The target is a TrkA-N domain-containing protein from Eubacteriales.

Target sequence: MWNRRKTVIIAGCSRFGASLAGEVSEHGNNVIVVEKDGGAFRKLPANFSGFQIVGNVLDPDVLEEAGIWKASVVVAATNDDNVNCMLAQMARRIYDVEEVFVRLNDTDKEHLIGGLNIRAIYPARLSVEKFWELSSTVL

Starting nanobody, numbered sequentially along the chain: QLQLVESGGGLVQAGGSMRLSCAASRNIGNYVMGWHRQAPGKQRELVAKIRKTRTYYADSVKGRFTISRDNTKNTVYLQMNSLKVEDTAVYYCAAISLVNLQEYWGQGTQVTVSS

This is the structural model for those sequences.
Amino acid sequence: MWNRRKTVIIAGCSRFGASLAGEVSEHGNNVIVVEKDGGAFRKLPANFSGFQIVGNVLDPDVLEEAGIWKASVVVAATNDDNVNCMLAQMARRIYDVEEVFVRLNDTDKEHLIGGLNIRAIYPARLSVEKFWELSSTVL
Amino acid sequence: QLQLVESGGGLVQAGGSMRLSCAASRNIGNYVMGWHRQAPGKQRELVAKIRKTRTYYADSVKGRFTISRDNTKNTVYLQMNSLKVEDTAVYYCAAISLVNLQEYWGQGTQVTVSS
């Protein structure tokens, strides 16, 4: 249970972004999902109670409309590692967002966010780690 | 290369007003412009930022300071009202490029608020 409502921007309505948006909004946060393809908002689960903005996640006008100047959290959650890295760097360096998370499929991109206090989530690596955990009695 | 030159600092009594200017050497349309300050022995902190007509202020200055810009003069201003002794610092103009995230900083101008 939180004592304070935080503004969370989730950039990209990917399966990860949409699921996260549902969870974070259910916990009482002010969630804004930014996605260039309005059809992608169909991925949002029934428990999502935030706002949707159609637009390019790298467009400063779109980010500022979403409230990035006052956001506590930005999650770069598109399927494109390069877009996610650029957005995470913008959020941290231009807008001074306190907590920045980035989804990365490719661990080779980690150097682009080094030293910026940006926290990366690697879905493929997590999946491989889970495979080894489940298969530890076989392999 | 973007060059930034601050002016307008000096000594002012508490409760007074002061206006800082930051002249940029080229068009500022592709930059987020801002003011930061550093008091002796403290870390540099954000004061205000501006892009187009959208502004952001640190909580400590909100309601007292106003950032504005004049694109025809490539100049950014910081109007500081109701000054407090705690506002004493070196004030730096800063720019960050929306294209490549390069940062540019001025040399700073001293603002001293006496009680």
């Amino acid at each position: 249970m939180w004592n304070r409502r935080k503004t969370v921007i989730i950039a990209g309505c990917s399966r990860f972004g949409a699921s996260l948006a549902g969870e974070v909004s259910e916990h009482g946060n002010n969630v804004i999902v930014v996605e260039k393809d309005g059809g992608a908002f169909r991925k949002l689960p029934a428990n999502f109670s935030g706002f949707q903005i159609v637009g390019n996640v790298l467009d400063p006008d779109v980010l500022e409309e979403a409230g990035i100047w006052k956001a506590s959290v930005v999650v770069a959650a598109t399927n494109d590692d390069n877009v996610n890295c650029m957005l995470a760097q913008m959020a941290r360096r231009i807008y001074d967002v306190e907590e920045v998370f980035v989804r990365l499929n490719d661990t080779d991109k980690e150097h682009l966010i080094g030293g910026l206090n940006i926290r990366a989530i690697y879905p493929a690596r997590l999946s491989v780690e889970k495979f080894w955990e489940l298969s530890s009695t076989v392999l | 290369q973007l060059q930034l030159v601050e002016s307008g600092g000096g000594l002012v009594q508490a409760g007074g007003s002061m206006r800082l200017s930051c002249a940029a050497s080229r068009n500022i349309g592709n930059y987020v412009m801002g003011w930061h300050r550093q008091a002796p022995g403290k870390q540099r902190e954000l004061v205000a930022k501006i892009r187009k007509t959208r502004t952001y202020y640190a909580d400590s200055v909100k309601g007292r300071f106003t950032i504005s810009r004049d694109n025809t003069k490539n100049t950014v201003y910081l109007q500081m009202n109701s000054l407090k002794v705690e506002d004493t610092a070196v004030y730096y103009c800063a720019a960050i490029s929306l294209v490549n995230l390069q940062e540019y900083w001025g040399q700073g101008t001293q603002v001293t608020v006496s009680s």

Every structure and outcome here is a prediction, and none rests on a measurement.

The first variant changes K to Q at position 49, in the binder's CDR2. By the model, it is far less likely to bind than the start, which remains the reference. K49 lies against target W69, hydrogen bonds to the I94 backbone and forms a salt bridge with D96. The variant has no reliable placement, perhaps because neutral glutamine cannot replace that charge pair.

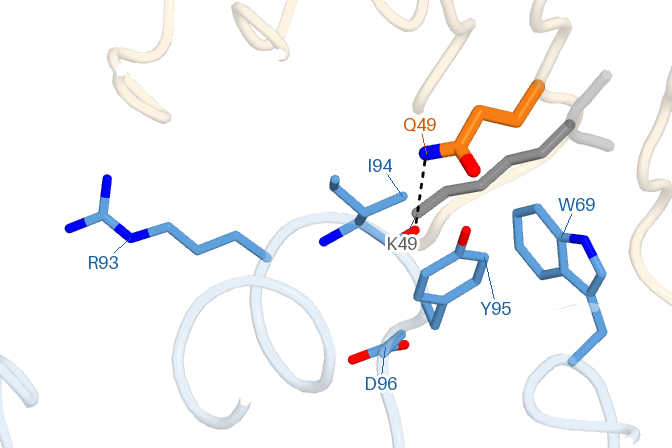
K to Q at position 49 near target W69, I94 and D96, with the old side chain gray, the new one orange and target residues blue. The close-ups each come from a single predicted structure, whose polar contacts are dashed; the text follows the consensus of the predictions, so the two can differ.

Combining K to N at position 49 with R to F at position 51 makes binding far less likely. In the reference, R51 of CDR2 touches target P60 and pairs with the acidic D61 and E64. Two positive charges disappear together, and the modelled complex is too uncertain to apportion blame.

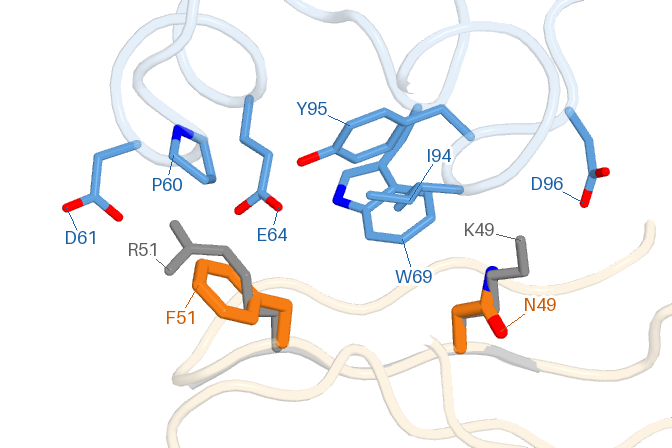
K to N at position 49 and R to F at position 51, overlaid on the reference pose near target E64, W69 and D96.

Next come R to I at position 54, in CDR2, and I to S at position 96, in CDR3. Binding is about as likely as before, so the reference stays. Position 54 loses its hydrogen bond to the target's E64 backbone, position 96 now only grazes target R93 and I94, and binder E103 loses its salt bridge with R93. The contacts do not explain why these losses are tolerated.

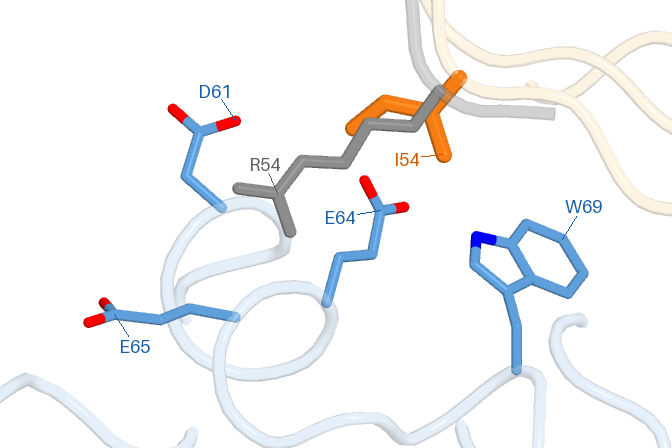
R to I at position 54, beside target E64 and W69.

With R to W at position 51 and E to R at position 103, in CDR3, the nanobody is far less likely to bind. No dependable pose emerges. Tryptophan may fit poorly beside target P60 and E64, and arginine may repel target R93, the former partner of E103.

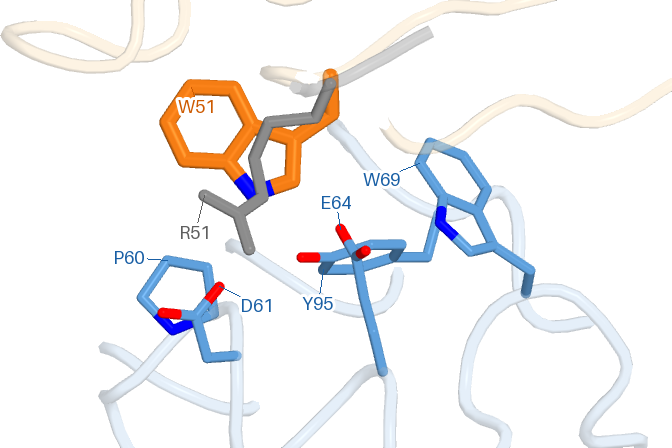
R to W at position 51, near target P60, D61 and E64.

Pairing I to S at position 96 with L to F at position 98 makes binding more likely, and this variant becomes the reference. In CDR3, L98 reached only target P60, whereas F98 also meets M90, I94 and Y95. Binder S96 keeps contact with target I94, although the E103 salt bridge goes. The larger ring plausibly covers this hydrophobic patch better, but its effect is not isolated.

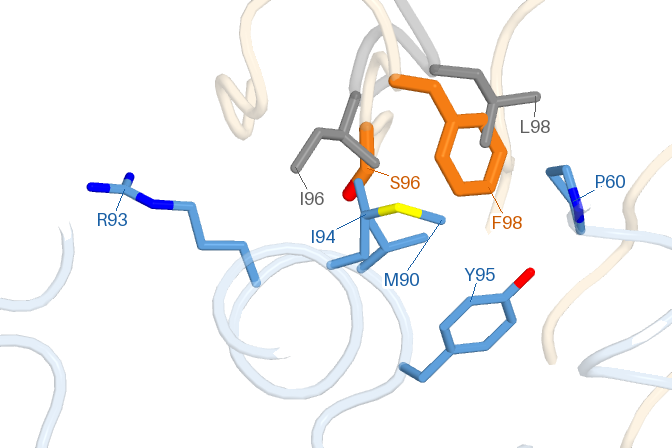
I to S at position 96 and L to F at position 98, with target P60, M90, I94 and Y95.

Changing L to D at position 101, in CDR3, leaves the design far less likely to bind. L101 nestles among target M86, Q89, M90, R93 and I94. The model cannot settle the variant on the target, probably because burying a carboxylate against so much nonpolar surface is costly.

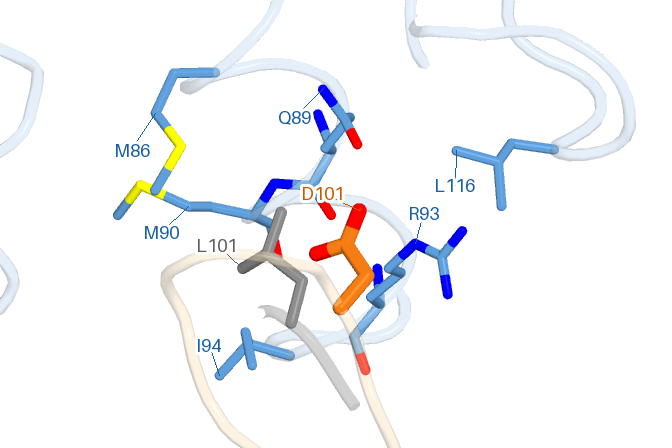
L to D at position 101, overlaid on the reference pose near target M86, M90 and I94.

A variant with R to K at position 51 is far less likely to bind, and its placement is uncertain. Lysine keeps the positive charge that arginine offered target D61 and E64, so charge alone appears insufficient here.

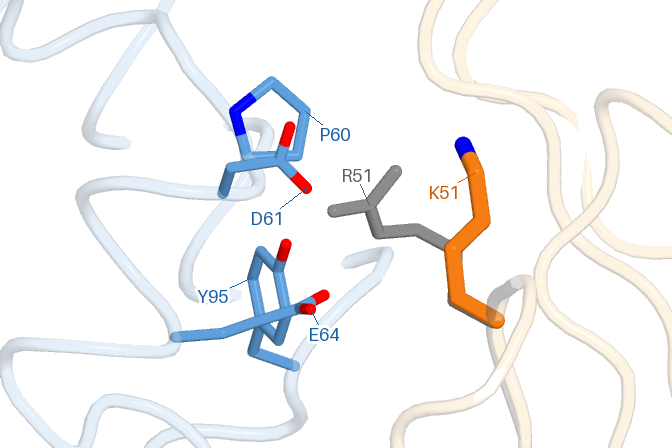
R to K at position 51, overlaid on the reference pose near target D61 and E64.

On its own, R to F at position 51 makes binding far less likely. A rigid, nonpolar ring may be awkward where arginine met two target acids, though there is no trustworthy pose to confirm this.

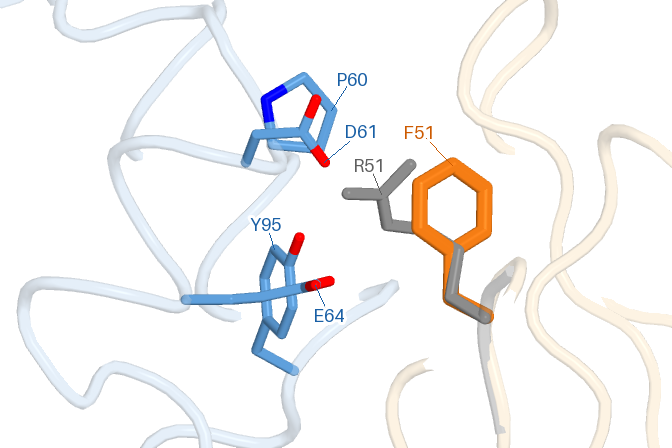
R to F at position 51, overlaid on the reference pose near target P60, D61 and E64.

Now take R to G at position 54 with S to I at position 96. The design is more likely to bind, and both mutations carry forward. Glycine gives up a salt bridge with target E64, while isoleucine contacts target R93 as well as I94. R93 also regains its salt bridge with binder E103 and accepts a backbone hydrogen bond from binder K49, though it loses packing against L101. Fuller packing at 96, a more adaptable CDR2, or both could be responsible.

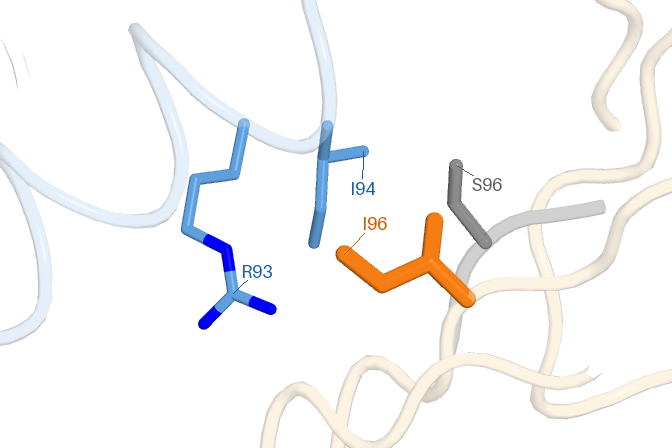
S to I at position 96, beside target R93 and I94.

The single mutation E to R at position 103 makes binding less likely. A hydrogen bond to the target's R93 backbone replaces the salt bridge, and binder K49 loses its own bond to that backbone. An acid seems the better neighbour for this positive residue.

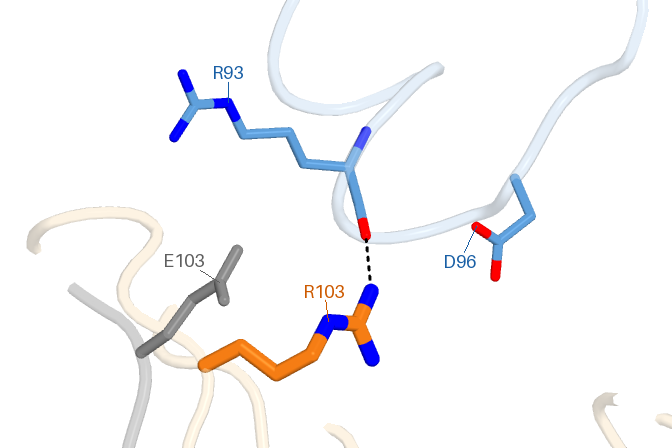
E to R at position 103, with target R93 and D96.

When R to K at position 51 accompanies K to L at position 52, binding is far less likely and no convincing complex forms. Leucine cannot make the salt bridge between binder K52 and target D61. However, lysine at 51 was already damaging alone, so leucine's share is unclear.

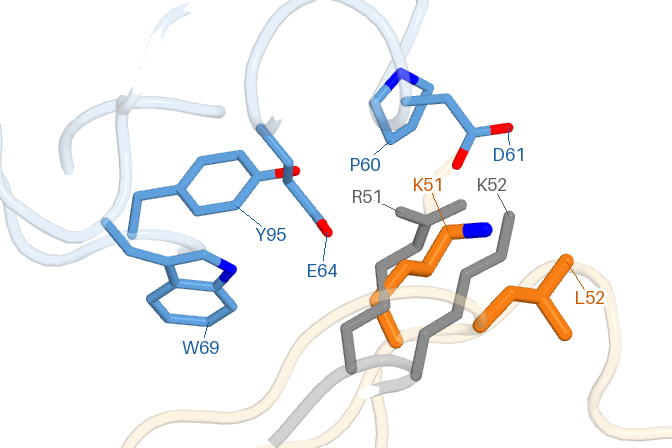
R to K at position 51 and K to L at position 52, near target D61 and E64.

Changing Y to R at position 56, in CDR2, gives a design more likely to bind, and a new reference. Tyrosine simply rested against target W69. Arginine lies against W69 and D96 and hydrogen bonds to the backbones of W69, Y95 and D96. Its reach and multiple donors probably suit these carbonyls, with the acidic D96 complementing its charge.

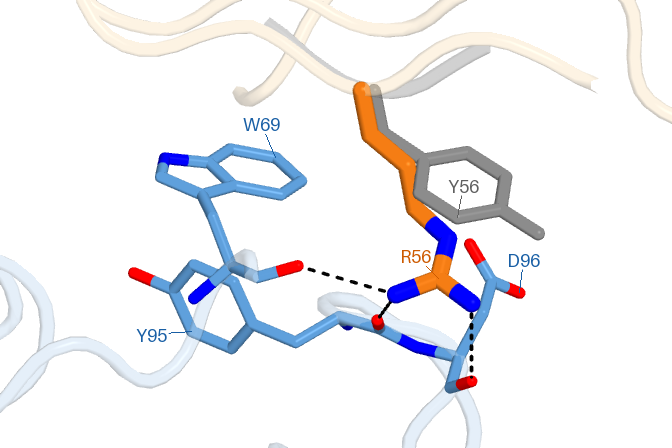
Y to R at position 56, with target W69, Y95 and D96.

Together, I to V at position 50 and T to I at position 55 leave the likelihood of binding essentially unchanged, and neither is kept. Both CDR2 residues only brushed target W69, and their replacements make no lasting contact, suggesting peripheral roles.

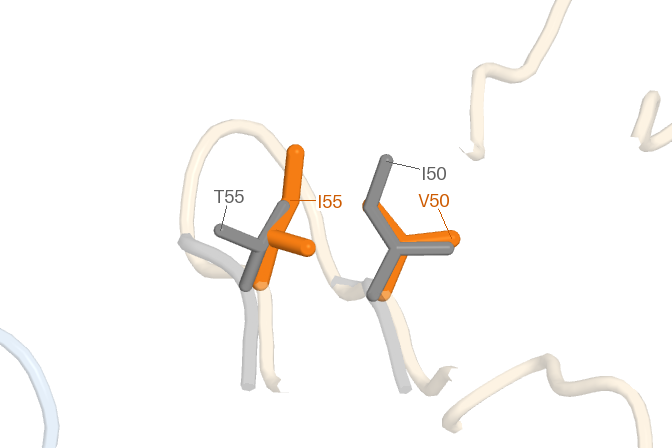
I to V at position 50 and T to I at position 55, with no target residue close enough to draw.

After F to V at position 98 and L to Q at position 101, the nanobody is far less likely to bind and has no clear position on the target. The old pair covered the target's hydrophobic surface, including P60, M86, M90 and I94. Shrinking one side chain and making the other polar presumably erodes that cover.

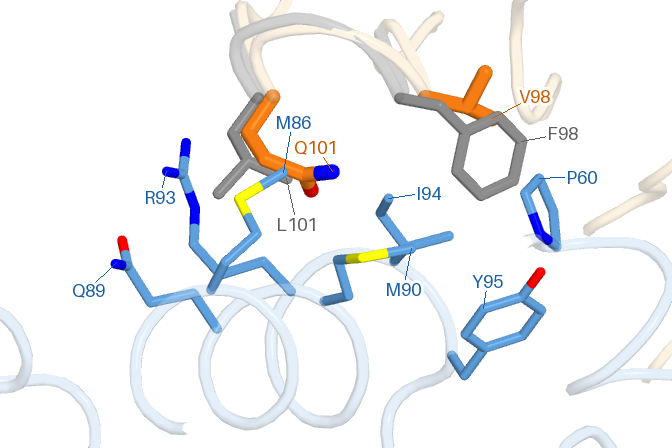
F to V at position 98 and L to Q at position 101, overlaid on the reference pose near target P60, M86, M90 and I94.

With R to G at position 51, binding becomes more likely, and the variant takes over as the reference. Arginine's salt bridges to target D61 and E64 vanish. Binder K52 also loses its salt bridge, but now lies against target P60 and D61 and hydrogen bonds to E64 through its own backbone. Glycine may let the loop settle in a way that larger residues prevent, which would fit the poor showing of lysine, phenylalanine and tryptophan. A residue with many contacts can still be worth replacing.

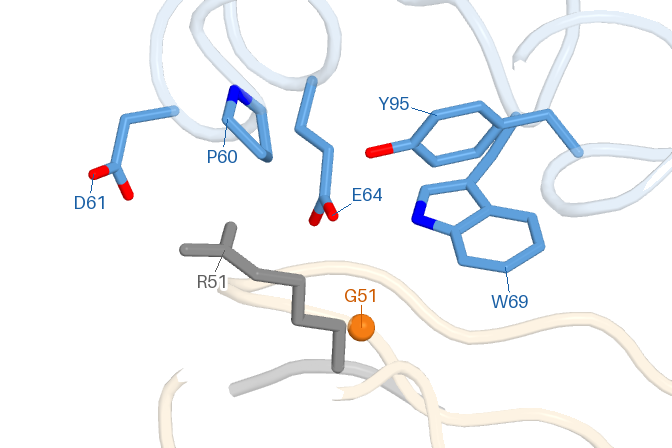
R to G at position 51, near target P60, D61 and E64.

Introducing K to R at position 49 and K to Y at position 52 makes binding far less likely. R49 keeps the contact with target W69 and the backbone hydrogen bonds, but lacks the D96 salt bridge. Y52 loses packing against target E64, and binder R56 trades packing against target D96 for a bond to its backbone. The missing salt bridge is a plausible cause, although either mutation could contribute.

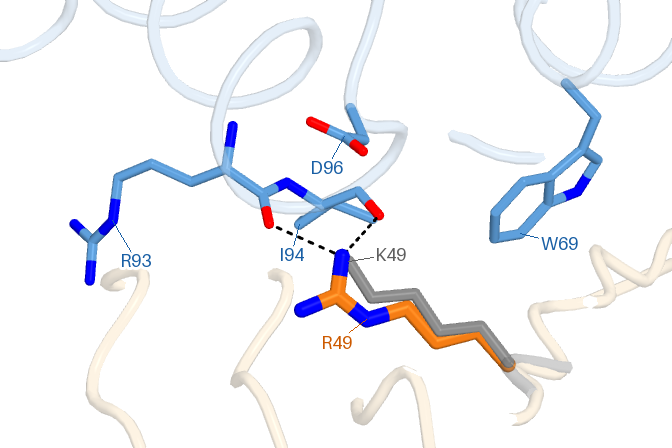
K to R at position 49, with target W69, R93, I94 and D96.

A change of K to E at position 49 yields a design far less likely to bind, without a reliable pose. Glutamate cannot donate lysine's hydrogen bonds to the target backbone and would be expected to repel target D96.

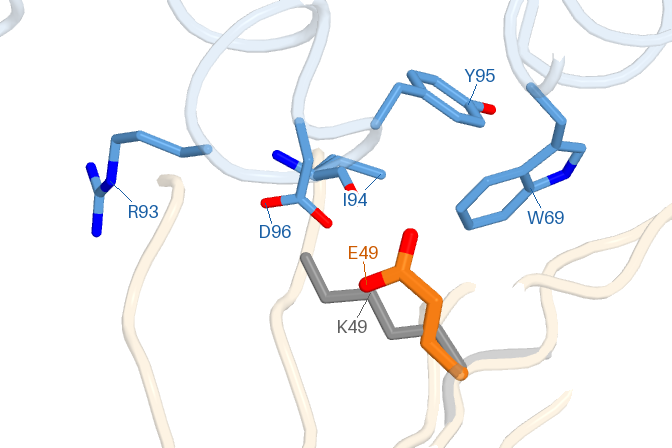
K to E at position 49, overlaid on the reference pose near target W69, I94 and D96.

The best design overall carries R to G at positions 51 and 54, Y to R at position 56 and L to F at position 98. By the model, it is far more likely to bind than the start, and its interface is confidently predicted.

Final sequence: QLQLVESGGGLVQAGGSMRLSCAASRNIGNYVMGWHRQAPGKQRELVAKIGKTGTRYADSVKGRFTISRDNTKNTVYLQMNSLKVEDTAVYYCAAISFVNLQEYWGQGTQVTVSS

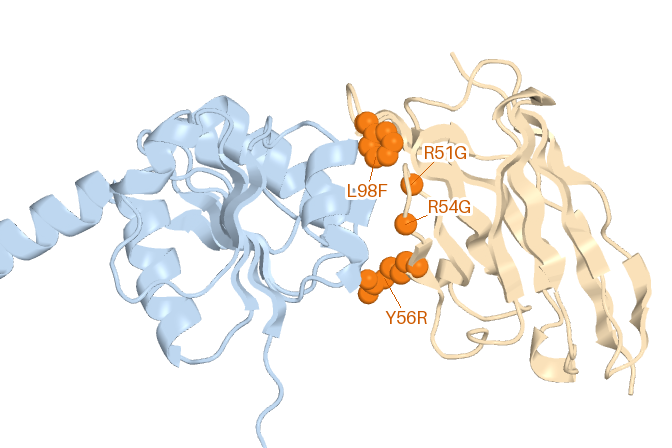
The final complex, with the target pale blue, the binder pale orange and side chains that differ from the start as orange spheres.

Against this target, the predictions favor a hydrophobic CDR3 face. Binder F98 covers target P60 and I94, L101 meets M86, Q89, M90 and I94, and I96 adds contact with I94. Beside them, an acid at binder position 103 complements target R93.

In CDR2, they favor lysine at 49, which links to target D96 and the R93 and I94 backbones, and arginine at 56, against target W69 and D96. Glycine is preferred at 51 and accommodated at 54, with the backbone of binder residues 52 to 54 hydrogen bonding to target E64.

The predictions argue against replacing binder K49, placing lysine or an aromatic ring at 51, putting an acid at 101 or reversing the charge at 103. They also disfavor shrinking the side chain at 98 while making 101 polar.